Nanobody variants against an HMA domain-containing protein

The starting design was a nanobody whose binding loops, the CDRs, lay across a helix and neighbouring strands of an HMA domain-containing protein from Mycoplasmatota. All structures and effects on binding described here were computed, not measured.

Target: MPIVYMKLAGINCAGCLTTIESAVYRVGVTHFEYDVAEEKVKIVFEPENVSLDEIIETIHIAGFDTYVTEIIEYKQESDL

Starting design: EVQLVESGGGLVQAGGSLRLSCVASGIIIHYHRLAWYRQPPGNERDWVATILLKRIEYADSVKGRFTVSRDNAKNTLYLQMNSLEPEDTATYYCWDAGIRIWGQGTLVTVSS

Predicted complex (target, then binder):
């Protein structure tokens, strides 16, 4: 299964991670994990269920910006 | 390290066109919210346009004249500026909201 690692901008409140976690699971993400020491999110997903674009979009709709640091076993979305 | 480098600015007559480029390194621009801003001489930076994934928004003052596009293979954001007017004279900046960095800017001068 593909894995995306990212840092998130705009996290400045209690419950921000809970909001993000709920948002990504709502669109069908398989696993969400936050590494406090690295300040990074790990997201595991099935491409048949949800695209990386949809994951990024739901995080932005929740009010947070993303900084994708690594993608494992996933092809980038095509150009516009 | 993450860098944004603008280019393509220059002197152009009113009614003319220019295409600006913002080449990114250290990020995958497809997944980032990127924006164009401009700073007219002696003024503050004004928002021009924003792109995220497939969504593009424009300031009212540039709608219909300016077009944002992205080439993910070249990791480059573009601003196509048509029907340029003297009030479009400014330094144009690329901005990444996720990491909150600016490019160094590229100067556009529109002569009447």
């Amino acid at each position: 299964m593909p894995i995306v690692y990212m840092k998130l901008a705009g996290i400045n409140c209690a419950g921000c991670l809970t909001t993000i976690e709920s948002a990504v699971y709502r669109v069908g993400v398989t696993h969400f994990e936050y590494d406090v020491a690295e300040e990074k999110v790990k997201i595991v997903f099935e491409p048949e269920n949800v695209s990386l674009d949809e994951i990024i979009e739901t995080i932005h709709i929740a009010g947070f910006d993303t900084y994708v640091t690594e993608i494992i076993e996933y092809k980038q979305e095509s150009d516009l | 390290e993450v860098q944004l480098v603008e280019s393509g600015g220059g002197l152009v007559q009113a009614g003319g066109s220019l295409r600006l480029s913002c080449v990114a390194s250290g990020i995958i621009i497809h997944y980032h919210r990127l924006a164009w801003y401009r700073q007219p001489p002696g003024n503050e930076r004004d928002w021009v346009a924003t792109i995220l994934l497939k969504r593009i928004e424009y300031a009212d003052s540039v709608k219909g004249r300016f077009t944002v596009s992205r080439d993910n293979a070249k990791n480059t954001l573009y601003l196509q500026m048509n029907s340029l007017e003297p009030e479009d004279t400014a330094t144009y900046y690329c901005w990444d909201a996720g990491i909150r960095i600016w490019g160094q800017g590229t100067l556009v001068t529109v002569s009447s």

Numbering runs sequentially along each chain, not by an antibody scheme. CDR1 set Tyr31 among the target's Leu52, Ile56, Val68 and Ile71, CDR2 met the helix around Glu57 and His60, and CDR3 rested on Asp65 and Tyr67. Each variant was built on the best design so far, called the reference. Below, mutated residues are the binder's and their contact partners the target's.

1. The first variant had tyrosine in place of His30, tryptophan in place of Tyr31 and lysine in place of Arg33. His30 had hydrogen-bonded to Asp53 and touched Glu77, Tyr31 had occupied the hydrophobic patch, and Arg33 had met His60 and formed a salt bridge with Asp65. The predicted effect on binding was favorable, and this became the reference. Tyr30 kept the hydrogen bond and Lys33 the bridge, while Trp31 also reached Asp53, Tyr74 and Gln76. The larger ring plausibly covered the patch better, though the three mutations share the credit.

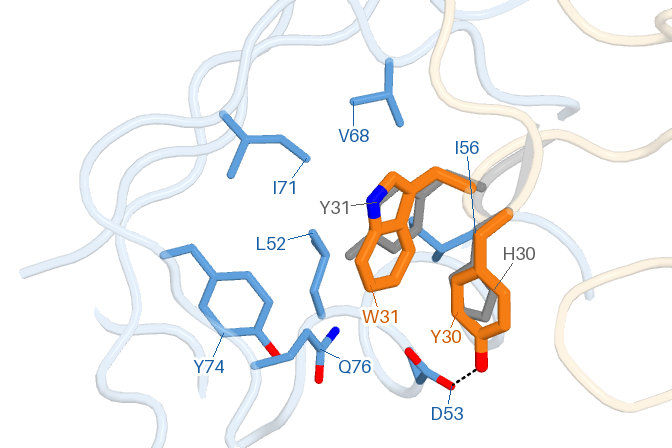
Tryptophan in place of Tyr31 and tyrosine in place of His30 near the target's Asp53, Ile56 and Val68, with old side chains gray, new ones orange and target residues blue. In every panel, a dashed line is a polar contact in that particular model; the text follows the consensus of the predictions, so the two can differ.

2. Next came isoleucine in place of Leu34, which had no stable contact, and glutamate in place of Arg100, which had grazed Ala9 and Gly10. Affinity was estimated to be higher than the reference's, and both mutations were kept. Neither new residue touched the target consistently, so the contacts do not explain the gain.

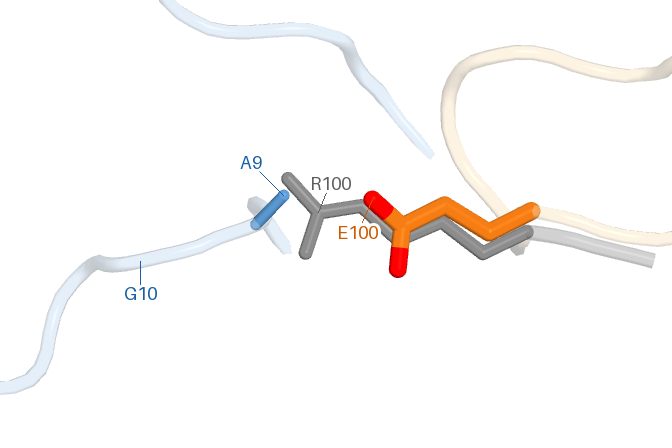
Glutamate in place of Arg100, with the target's Ala9 and Gly10.

3. This variant had tyrosine in place of Trp31, which spanned the patch, and leucine in place of Ile99, which lay on Tyr67. It was predicted to be a much worse binder and was dropped. Leu99 still met Tyr67, while Tyr31 held the hydrophobic residues but missed Asp53, Tyr74 and Gln76. The shorter reach may have mattered, as may the altered shape at position 99.

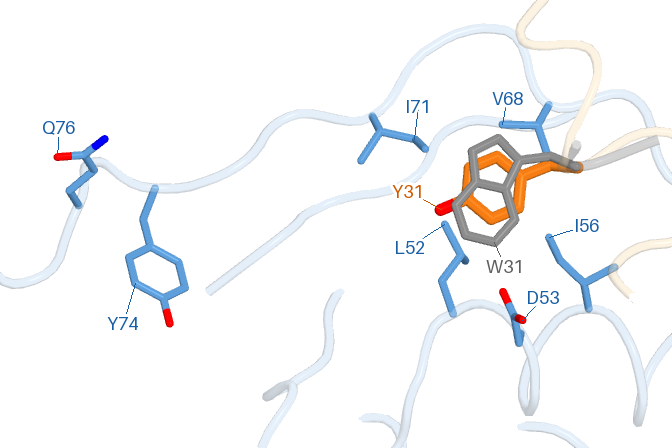
Tyrosine in place of Trp31, with the target's Leu52, Ile56, Val68, Tyr74 and Gln76.

4. Lysine went in place of Ile27, which only brushed Tyr67. The computed verdict was a severely impaired binder, and the reference stood. No reliable placement on the target emerged. So light a contact hardly explains this; perhaps the isoleucine helped shape CDR1.

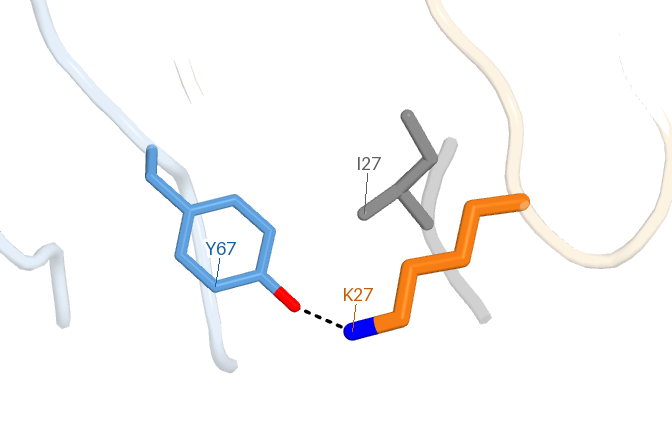
Lysine in place of Ile27, with the target's Tyr67.

5. In CDR3, arginine went in place of Ala97, which lay against Asp65, and aspartate in place of Ile99, on Tyr67. Predicted affinity worsened sharply, and neither mutation was kept. The binder's position became uncertain, possibly because two charges had entered sites suited to nonpolar side chains.

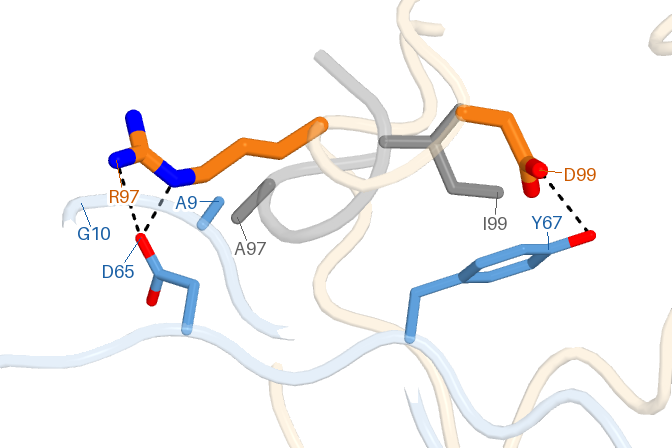
Arginine in place of Ala97 and aspartate in place of Ile99, with the target's Asp65 and Tyr67.

6. Arginine in place of Ala97, beside Asp65, was then tried alone. The modelled complex bound far less tightly than the reference and was set aside. Arg97 formed a salt bridge with Asp65, but the binder's Lys33 lost its own. The arginine apparently displaced an existing partner rather than adding one.

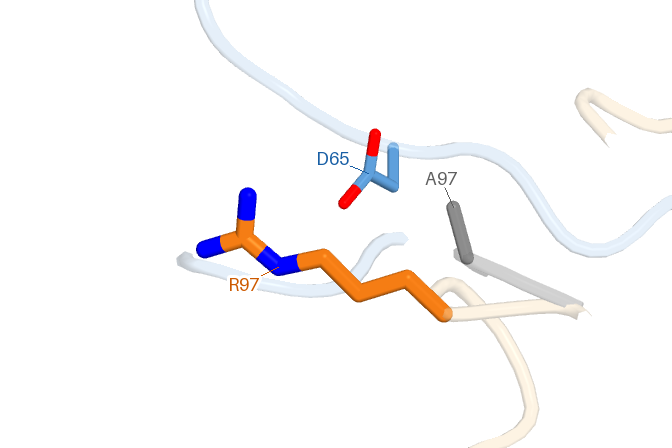
Arginine in place of Ala97, with the target's Asp65.

7. Glutamate went in place of Tyr30, which hydrogen-bonded to Asp53, and threonine in place of Arg55, which paired with Glu57. The predicted effect was strongly unfavorable, leaving the reference unchanged. No dependable pose was found. Glutamate could have been repelled by Asp53, and threonine could not supply a salt bridge.

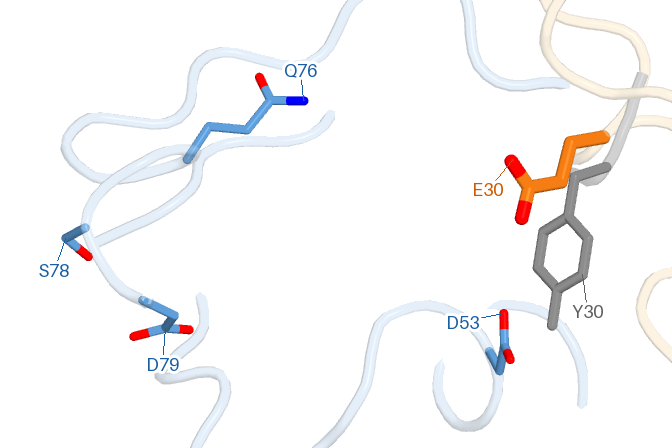
Glutamate in place of Tyr30, with the target's Asp53, Gln76 and Asp79.

8. This variant had lysine in place of Tyr30, alanine in place of Lys33 and histidine in place of the binder's Leu52. Tyr30 had held Asp53, Lys33 had bridged to Asp65, and both Lys33 and Leu52 had touched His60. Estimated affinity was lower than the reference's, so it was dropped. The pose shifted: Lys30 found no lasting partner, Ala33 met Tyr67, His52 grazed Ile56 and Thr66, and the binder's Trp31 left Ile56 and Val68. Losing both polar anchors probably let the binder slide.

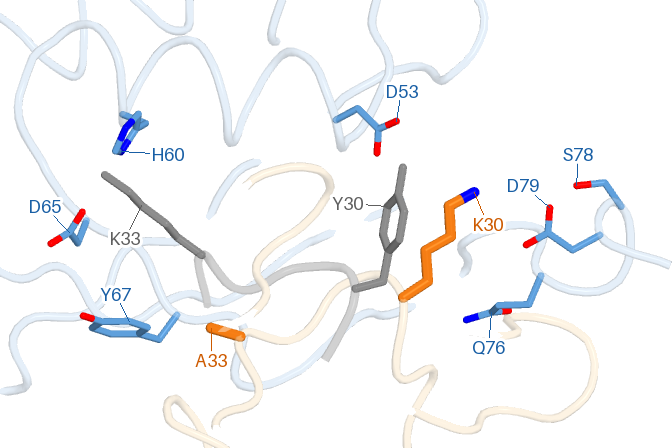
Lysine in place of Tyr30 and alanine in place of Lys33, with the target's Asp53, His60, Asp65 and Tyr67.

9. Tyrosine went in place of Lys33, histidine in place of Leu53 and lysine in place of Arg55. The old residues had met His60 and Asp65, the helix from Asp53 to Glu57, and Glu57, respectively. The prediction was a much worse binder, and nothing was carried forward. In a different pose, Tyr33 lay on Tyr67, His53 touched Ile56 and bonded to the Thr66 backbone, and Lys55 paired with Asp65. These contacts seemingly did not make up for the original arrangement.

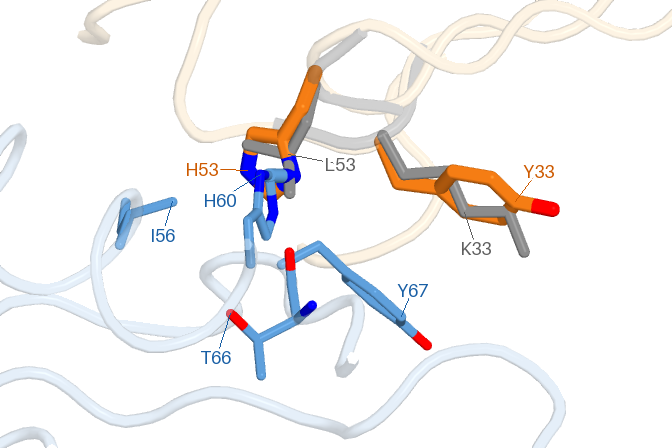
Histidine in place of Leu53 and tyrosine in place of Lys33 near the target's Ile56, His60, Thr66 and Tyr67, with the old binder laid onto the new pose.

10. Alanine went in place of Ile99, which rested on Tyr67. The computed verdict was an improved binder, which became the reference. Ala99 still touched Tyr67, the binder's framework residue Val2 joined it there, and the binder's Glu100 reached Ala9. The smaller side chain probably let the surfaces settle closer together.

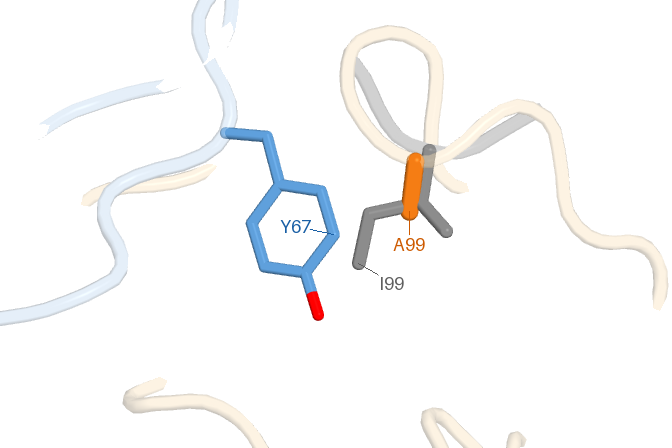
Alanine in place of Ile99, with the target's Tyr67.

11. Histidine went in place of Ile28, leucine in place of His32 and asparagine in place of Leu53. Ile28 had no stable contact, His32 lay on Tyr67 and hydrogen-bonded to the Val68 backbone, and Leu53 covered the helix. Predicted affinity fell steeply, and the reference stood. The binder shifted, with His28 bonding to Asp79 and Asn53 to His60 and Asp65, while Leu32 only skimmed Tyr67. The new hydrogen bonds apparently could not replace the lost bond and packing.

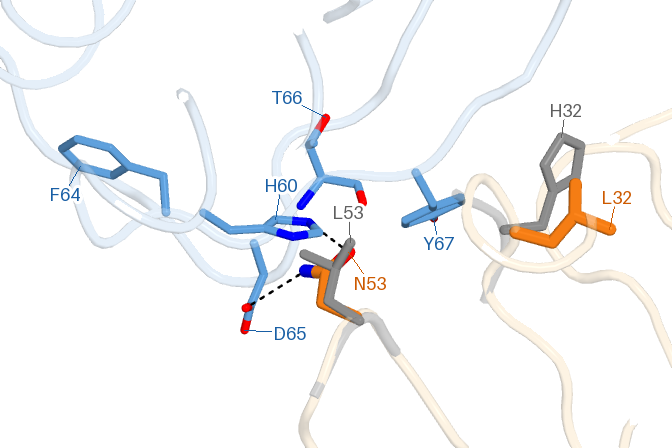
Asparagine in place of Leu53 and leucine in place of His32 near the target's His60, Asp65 and Tyr67, with the old binder laid onto the new pose.

12. Phenylalanine went in place of His32, the partner of Tyr67 and the Val68 backbone. The modelled complex bound far less tightly and was discarded. Phe32 lay on Val68 and Thr69 in a shifted pose, and the binder's Lys33 left His60. Phenylalanine offers a ring but no side-chain hydrogen bond, which suggests that this bond helped align the binder.

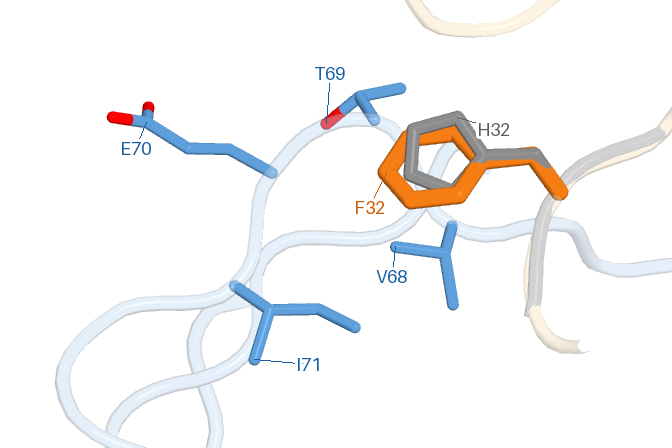
Phenylalanine in place of His32 near the target's Val68 and Thr69, with the old binder laid onto the new pose.

13. This variant had valine in place of Ile27, tryptophan in place of Leu53 and histidine in place of Arg55. They had touched Tyr67, the helix around Ile56, and Glu57, respectively. The predicted effect was strongly unfavorable, and none was kept. The pose could not be established. Crowding by tryptophan and loss of the salt bridge were both possible causes.

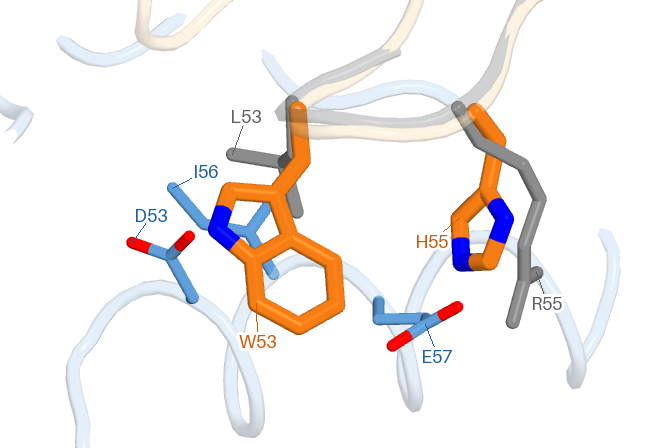
Tryptophan in place of Leu53 and histidine in place of Arg55 near the target's Asp53, Ile56 and Glu57, with the variant laid onto the earlier design's pose.

14. Valine went in place of Tyr30, which bonded to Asp53, and threonine in place of Ala99, on Tyr67. Affinity was estimated to be far below the reference's, so both were dropped. Val30 touched Leu80 instead, and Thr99 stayed on Tyr67. Elsewhere in the binder, Trp31 gained hydrogen bonds, but Leu53 left Ile56 and Arg55 lost Glu57. The grip on the helix seems to have loosened, through either mutation or both.

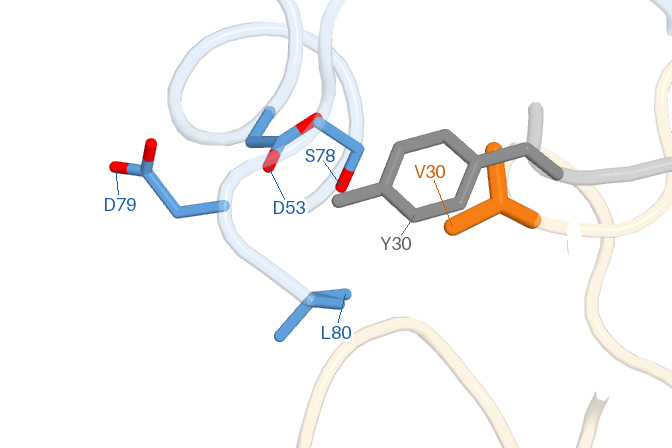
Valine in place of Tyr30, with the target's Asp53 and Leu80.

15. Serine went in place of Trp31, which covered the hydrophobic patch and its rim. This was predicted to be a worse binder and was not kept. Ser31 touched Ile56 and Val68 and made a backbone hydrogen bond with Thr66, while the binder's Ile28 moved onto Val68 and Thr69. That may have partly offset the missing ring.

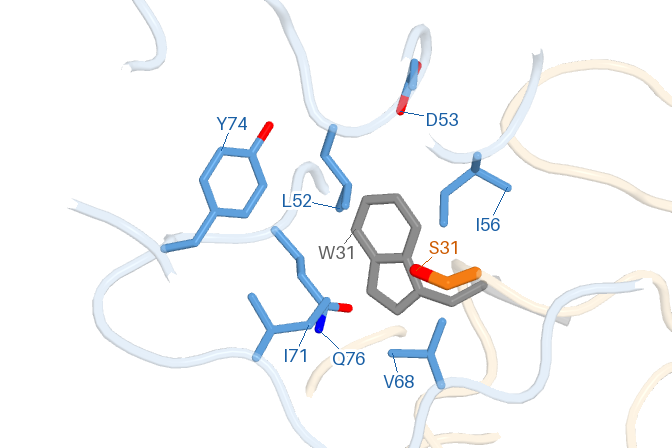
Serine in place of Trp31, with the target's Leu52, Ile56, Val68 and Ile71.

16. Glycine went in place of His32, which held Tyr67 and the Val68 backbone. The computed verdict was a severely impaired binder, and the reference stood. Gly32 made no lasting contact, and the binder's Lys33 lost its bridge to Asp65, although new backbone bonds formed elsewhere. As with leucine and phenylalanine, the histidine's hydrogen bond was missing, a plausible common cause.

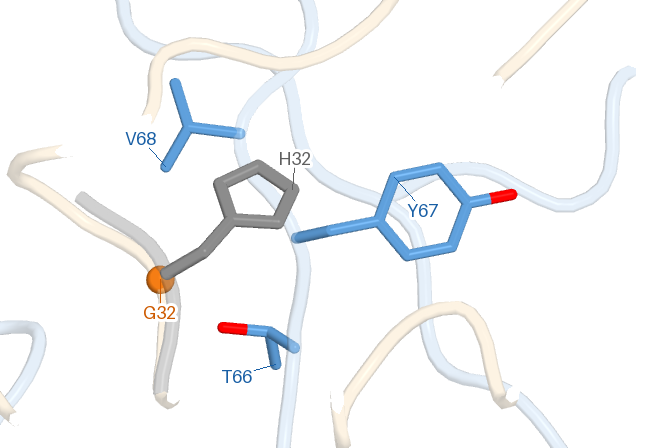
Glycine in place of His32, with the target's Thr66, Tyr67 and Val68.

17. Isoleucine went in place of the binder's Leu52, on His60, and glutamine in place of Arg55, paired with Glu57. Predicted affinity worsened, and neither was kept. Ile52 still touched His60, whereas Gln55 had no steady partner. The lost salt bridge was the likelier cause, though it was not isolated.

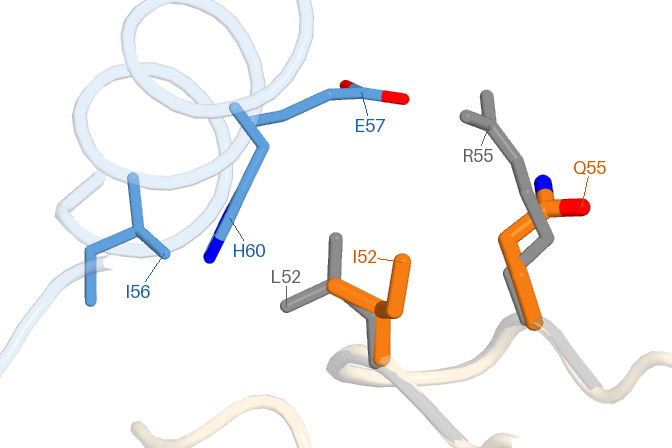
Isoleucine in place of Leu52 and glutamine in place of Arg55, with the target's Ile56, Glu57 and His60.

18. Tryptophan went in place of His32, and lysine in place of both the binder's Leu52 and Arg55. These had engaged Tyr67 and Val68, His60, and Glu57, respectively. The variant was predicted to bind far less tightly and was dropped. No trustworthy pose emerged, so extra bulk at position 32 and a charge at position 52 remained only possible explanations.

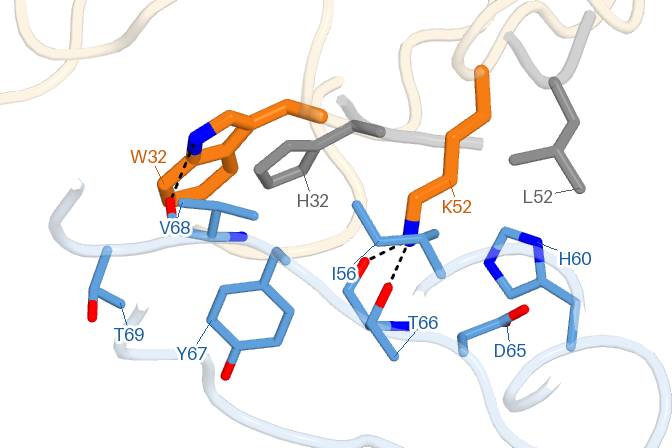
Tryptophan in place of His32 and lysine in place of Leu52, with the target's His60, Tyr67 and Val68.

The best design was variant 10, carrying Tyr30, Trp31, Lys33, Ile34, Ala99 and Glu100. It was predicted to bind far better than the starting design, with a confidently modelled interface.

Final design: EVQLVESGGGLVQAGGSLRLSCVASGIIIYWHKIAWYRQPPGNERDWVATILLKRIEYADSVKGRFTVSRDNAKNTLYLQMNSLEPEDTATYYCWDAGAEIWGQGTLVTVSS

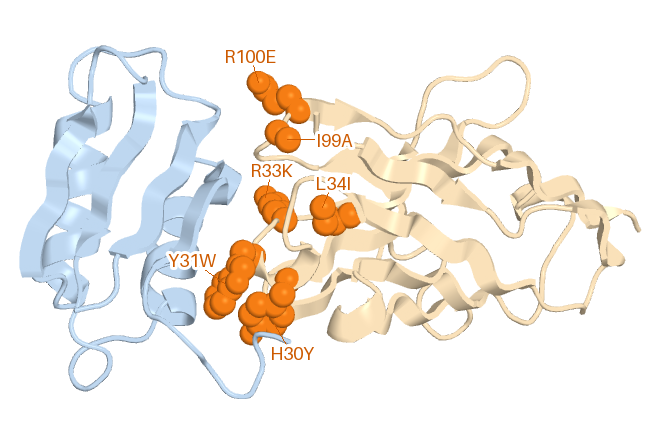
The whole final complex, with the target pale blue, the binder pale orange and side chains that differ from the start as orange spheres.

The predictions favored an interface centred on CDR1: a large aromatic at position 31 over the target's Leu52, Ile56, Val68 and Ile71, and histidine at 32 to meet Tyr67 and hydrogen-bond to the Val68 backbone. Around these, they favored polar partners for the target's acids, with the binder's Tyr30 at Asp53, Lys33 at Asp65 and Arg55 at Glu57. They also favored the binder's leucines at 52 and 53 against the helix, though evidence for these and the polar partners came mostly from combined mutations. Near the target's Asp65 and Tyr67, they preferred small alanines at 97 and 99 and isoleucine at 27. They disfavored lysine at 27, a competing positive charge at 97, replacing His32, and trading established contacts for new ones that moved the binder.